Sequence variants of a minibinder against TPA-induced transmembrane protein-like

The target was TPA-induced transmembrane protein-like, from Cypriniformes.

Target sequence: MFFLCHKAGYDNEDEKYDRSSFVVERFFRGNFTLANNSFTSHPLTQPDESEKLLEQLKQQLTSVYNSSPALARYFSNVTINNFRDETAQFELQFIIPSENEQLVCYTLSREMVKGVLLQHFYDQDSDAGDHLYVIPTSLSIEVWTKRRI

Starting minibinder sequence: GEDLWRVRALLRGPPGEDLVLRLPVDEEELRRLVRLLIFLAAQGMEVNIFIEAPPGRRFRGMRDITSDGSVWEAESRRLEDGSEVVIVTRIR

All structures and effects on binding were predicted computationally, and none was measured.

The first candidate changed binder Arg35 to Asn and was predicted to be a large setback. In helix 1 of the starting design, Arg35 formed a salt bridge with target Asp123 and, through its backbone, a hydrogen bond to target Gln119. The variant could not be placed reliably on the target. Asparagine is short and uncharged, so it probably could not replace the ion pair.

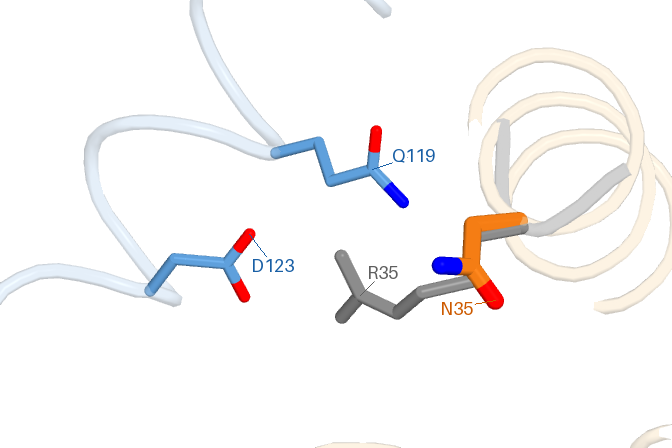
Binder Arg35 to Asn, overlaid on the parent pose near target Gln119 and Asp123, with the old side chain gray, the new one orange and target residues blue. In every panel, a dashed line is a polar contact in that particular model; the discussion ignores those that don't recur across predictions.

With binder Leu36 changed to Met, predicted affinity fell sharply. Leu36, also in helix 1, had rested against target Met112 and Val116, whereas the variant had no dependable binding mode. Both side chains are hydrophobic, which suggested that this patch was sensitive to shape and suited branched leucine better than long, flexible methionine.

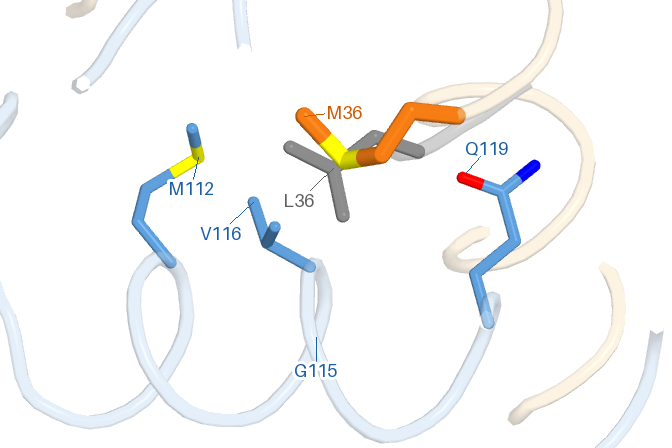
Binder Leu36 to Met, with target Met112, Gly115, Val116 and Gln119.

Calculations indicated that changing binder Phe39 to Glu strongly disfavored complex formation. The phenyl ring had projected from helix 1 onto target Leu118, Gln119 and Tyr122, and no convincing complex was obtained without it. Glutamate would remove a broad nonpolar surface and bring a charge that is costly to bury.

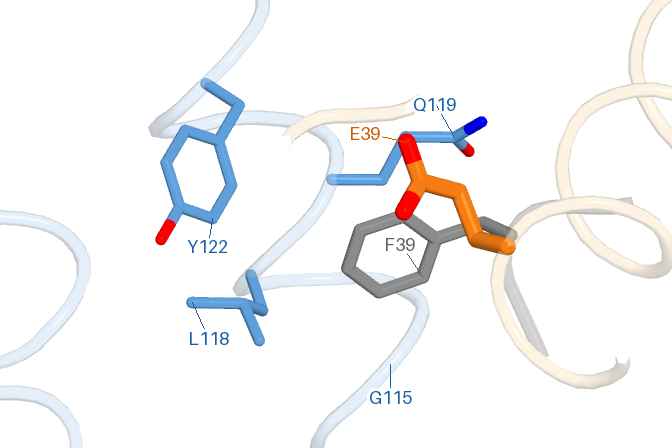
Binder Phe39 to Glu, overlaid on the parent pose, with target Gly115, Leu118, Gln119 and Tyr122.

A candidate combining binder Asp18 to Glu with Phe39 to Arg ranked far below the parent sequence in predicted binding. Asp18, in strand 2, had made no consistent contact with the target, and the variant's placement was uncertain. Exchanging the packed ring for another charged group was the likelier cause, although the two edits were not separated.

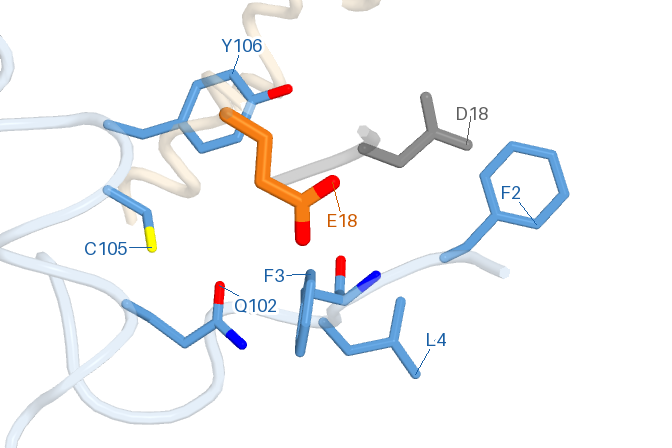
Binder Asp18 to Glu, overlaid on the parent pose, with target Phe2, Phe3, Leu4, Gln102, Cys105 and Tyr106.

Changing binder Leu19 to Gln was predicted to be an improvement. Leu19, in strand 2, had lain against target Tyr106, whereas Gln19 only grazed target Gln102 and the binder settled into a different pose. The gain may have come from that repositioning, since the local contacts did not explain it. This candidate became the parent sequence.

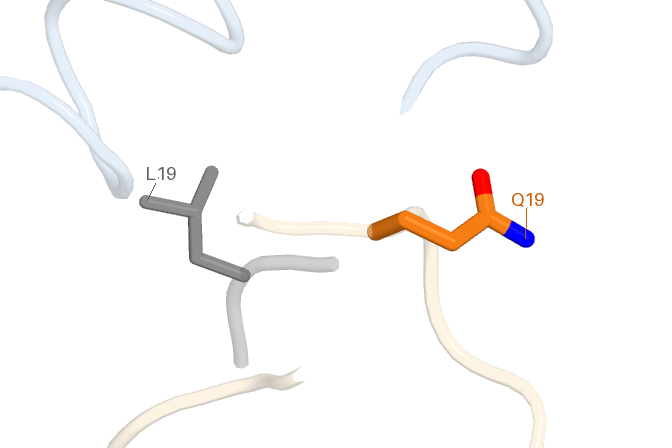
Binder Leu19 to Gln, with the earlier binder overlaid on the new pose and no target residue near enough to draw.

When binder Phe39 was changed to Asn, computed affinity dropped steeply. The ring's contacts with target Leu118, Gln119 and Tyr122 gave way to an ill-defined complex. Because asparagine is neutral, charge alone could not account for the losses at this position, and a need for a large nonpolar side chain seemed more plausible.

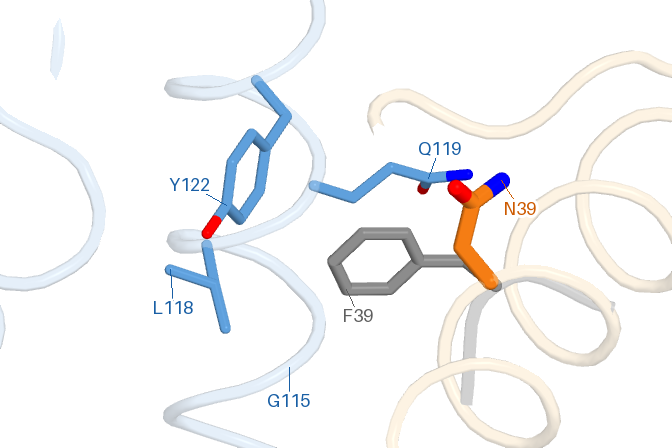
Binder Phe39 to Asn, overlaid on the parent pose, with target Gly115, Leu118, Gln119 and Tyr122.

The edit of binder Asp18 to Ser was calculated to be roughly neutral toward complex formation. In the pose adopted with Gln19, Asp18 touched target Ala8 and hydrogen bonded to the backbone of target Gly9. Ser18 lay against target Tyr106 instead. The exchange appeared to be about even, and the edit was not kept.

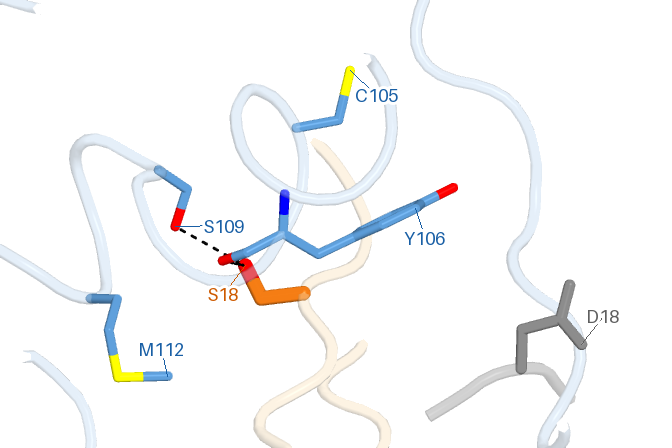
Binder Asp18 to Ser, with the earlier binder overlaid on the new pose near target Cys105, Tyr106, Ser109 and Met112.

The prediction for binder Arg32 to Leu placed it about level with the parent sequence. Arg32, in helix 1, had hydrogen bonded to the backbone and side chain of target Ser67 and packed against both Ser67 and Pro69. Leucine kept only the Pro69 contact, but the pose moved and binder Gln19 gained a hydrogen bond to target Ser109, which may have compensated. Arg32 was retained.

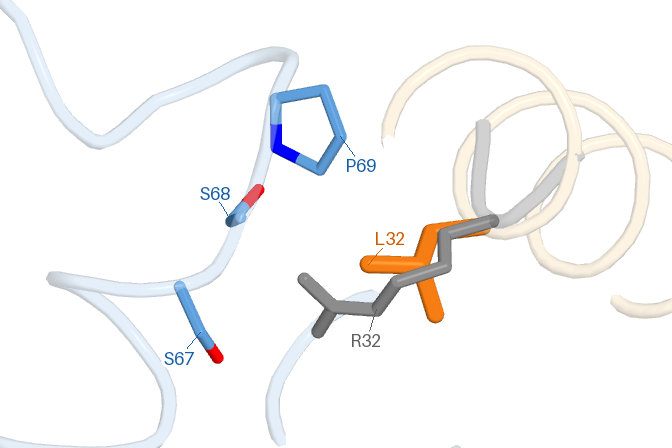
Binder Arg32 to Leu, with target Ser67, Ser68 and Pro69.

Together, binder Leu40 to Asp and Met45 to Leu were expected to be a severe setback. Leu40, in helix 1, had lightly brushed target Glu111, Met112 and Gly115, while the loop residue Met45 leaned on Glu111. The variant gave no trustworthy arrangement. Repulsion between Asp40 and the target glutamate was one possible reason and loss of the methionine contact another, but neither edit was tested alone.

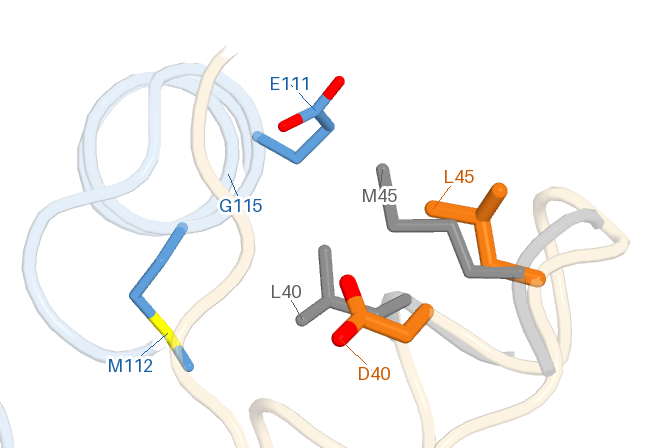
Binder Leu40 to Asp and Met45 to Leu, overlaid on the parent pose, with target Glu111, Met112 and Gly115.

With binder Leu36 changed to Gln, modelled affinity went down. In this parent sequence, Leu36 contacted target Val116 and Gln119. Glutamine still reached Val116 and added a hydrogen bond to the backbone of target Gly115. That bond presumably did not repay the loss of leucine's fit and the cost of stripping water from an amide.

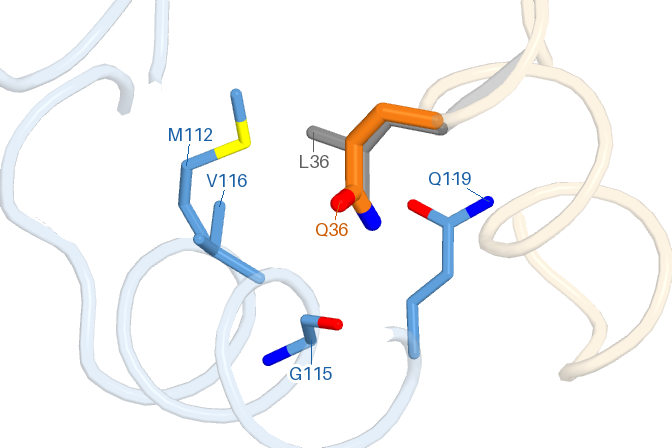
Binder Leu36 to Gln, with target Met112, Gly115, Val116 and Gln119.

Calculations indicated that changing binder Ser67 to Pro favored complex formation. This loop position sat against target Tyr122 both before and after the edit, so no new partner accounted for the gain. Proline restricts the backbone and its ring packs well on aromatic faces, so it may have steadied an existing contact. The edit joined Gln19 in the parent sequence.

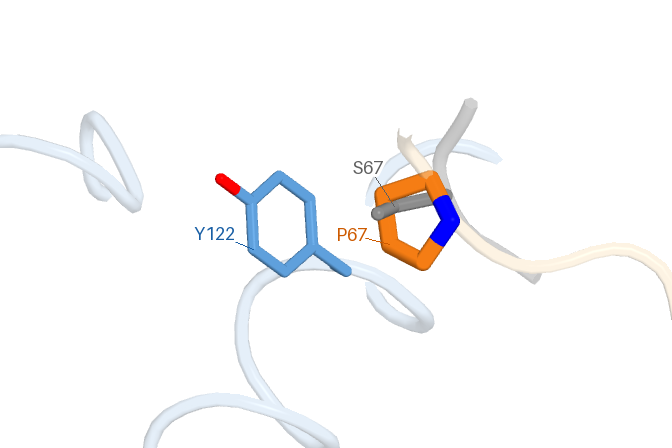
Binder Ser67 to Pro, with target Tyr122.

The candidate carrying binder Arg22 to Phe and Val88 to Ile ranked above the parent sequence in predicted binding. Arg22, in strand 2, had formed salt bridges with target Asp11 and Glu13, whereas Phe22 settled onto target Ala70 and Met112. As the pose adjusted, binder Asp18 met target Tyr106, binder Val20 met target Thr107, and the backbone of binder Leu21 hydrogen bonded to that threonine. Position 88, in strand 6, made no persistent target contact with either side chain. Nonpolar packing by Phe22 was therefore a plausible explanation, though its contribution was not isolated. Both edits were carried forward.

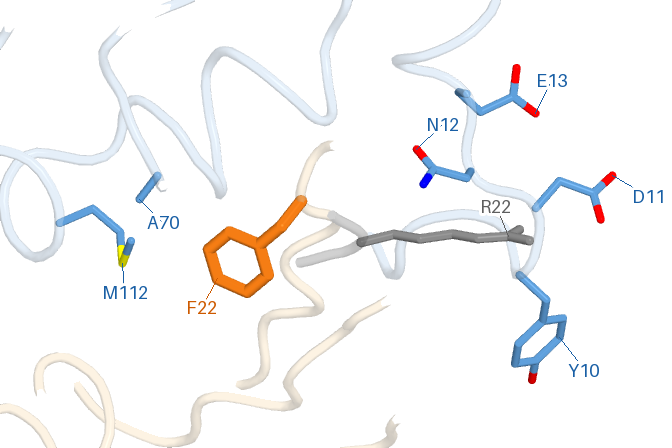
Binder Arg22 to Phe, with target Tyr10, Asp11, Asn12, Glu13, Ala70 and Met112.

Pairing binder Phe22 to Pro with Phe59 to Pro was predicted to be a setback. Position 22 left target Ala70 and Met112 for Arg73. In the altered pose, binder Asp18 and Val20 lost target Tyr106, and Val20 also lost target Thr107. Proline suits strands poorly and may have distorted strand 2. Loop position 59 had no stable target contact before or after, but an effect on the fold could not be excluded.

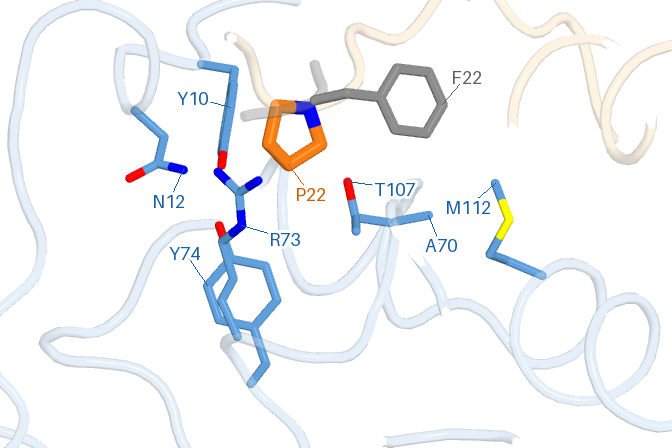
Binder Phe22 to Pro, with target Tyr10, Asn12, Ala70, Arg73, Tyr74, Thr107 and Met112.

Under the combined edits of binder Phe22 to His and Phe39 to Tyr, predicted affinity declined greatly. Phe22 had covered target Ala70 and Met112, and Phe39 had covered target Gly115, Leu118, Gln119 and Tyr122. No reliable complex emerged for the variant. Both replacements were aromatic but more polar, suggesting that at least one of these sites needed a nonpolar ring.

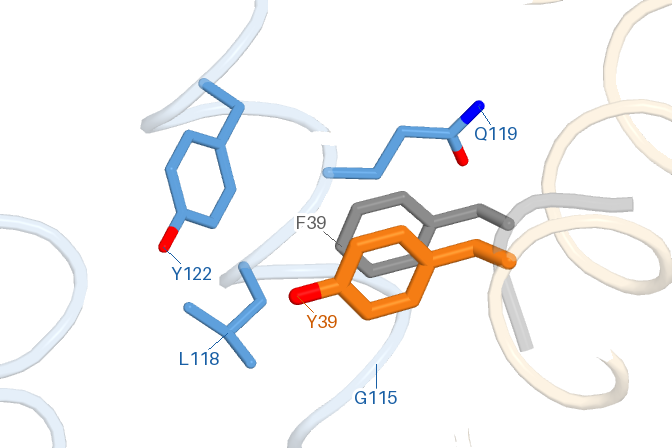
Binder Phe39 to Tyr, with target Gly115, Leu118, Gln119 and Tyr122.

Changing binder Leu40 to Phe was expected to make little difference. The larger side chain packed against target Glu111, Met112 and Gly115, which leucine had only skimmed, but binder Val20 lost its contacts with target Tyr106 and Thr107. The gain on helix 1 seemed to be offset on strand 2, and Leu40 was retained.

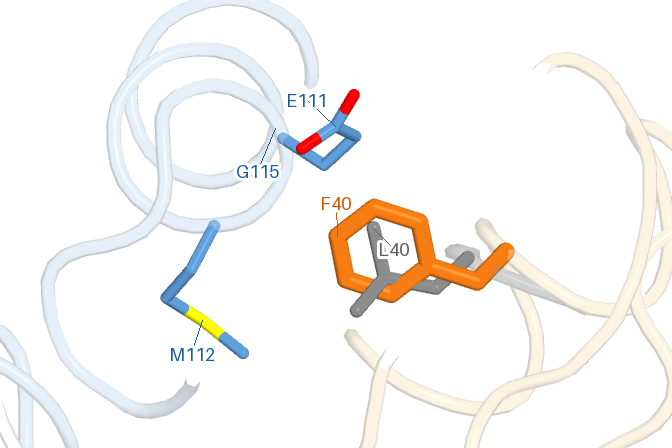
Binder Leu40 to Phe, with target Glu111, Met112 and Gly115.

In the calculations, the edit of binder Arg35 to Met strongly disfavored complex formation. Met35 preserved the hydrogen bond from its backbone to target Gln119 but could not form the salt bridge with target Asp123. A long neutral side chain thus fared poorly, as the short asparagine had, pointing to the positive charge as the important feature.

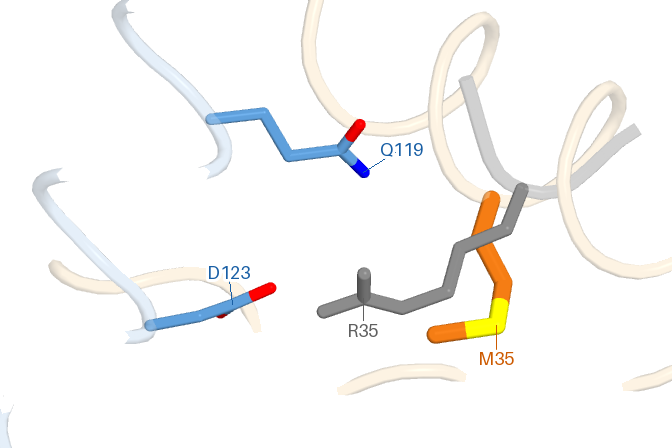
Binder Arg35 to Met, with target Gln119 and Asp123.

Binder Leu36 to Met, now made in the updated parent sequence, ranked far below it in predicted binding. Leu36 had rested on target Val116, whereas Met36 lay against target Met112 and the binder shifted. Methionine had been costly in two backgrounds, and more so than glutamine, which kept the Val116 contact. Fit against that valine appeared to matter more than hydrophobicity alone.

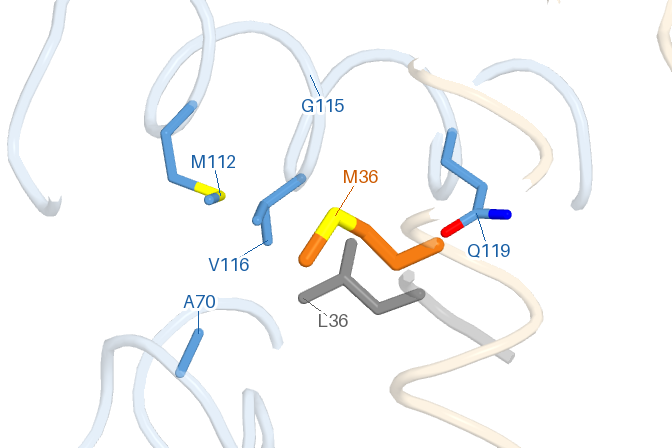
Binder Leu36 to Met, with target Ala70, Met112, Gly115, Val116 and Gln119.

The best design overall carried Leu19 to Gln, Arg22 to Phe, Ser67 to Pro and Val88 to Ile. Its predicted binding was far better than that of the starting design, and its interface was modelled with confidence.

Final sequence: GEDLWRVRALLRGPPGEDQVLFLPVDEEELRRLVRLLIFLAAQGMEVNIFIEAPPGRRFRGMRDITPDGSVWEAESRRLEDGSEVVIITRIR

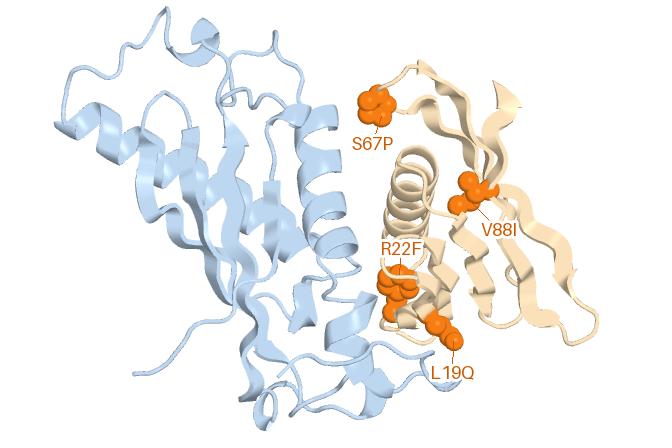
The whole final complex, with the target pale blue, the binder pale orange and side chains that differ from the start as orange spheres.

Taken together, the predictions favored a binder anchored by three positions on helix 1: a positively charged Arg35 paired with target Asp123, a branched Leu36 fitted against target Val116, and a nonpolar aromatic Phe39 spanning target Gly115, Leu118, Gln119 and Tyr122. They also favored a rigid Pro67 in the binder loop beside target Tyr122. On strand 2, the preferred design had glutamine rather than leucine at 19 and, introduced along with Ile88, a hydrophobic Phe22 on target Ala70 and Met112, with neighboring residues reaching target Tyr106 and Thr107. Binder positions 18, 32 and 40 tolerated Ser, Leu and Phe, respectively, without benefit.

The predictions argued against neutral side chains at binder position 35, methionine or glutamine at 36, and charged or polar side chains at 39. Proline or histidine at 22, tyrosine at 39 and aspartate at 40, near target Glu111, also appeared best avoided, though the evidence for these came only from paired edits.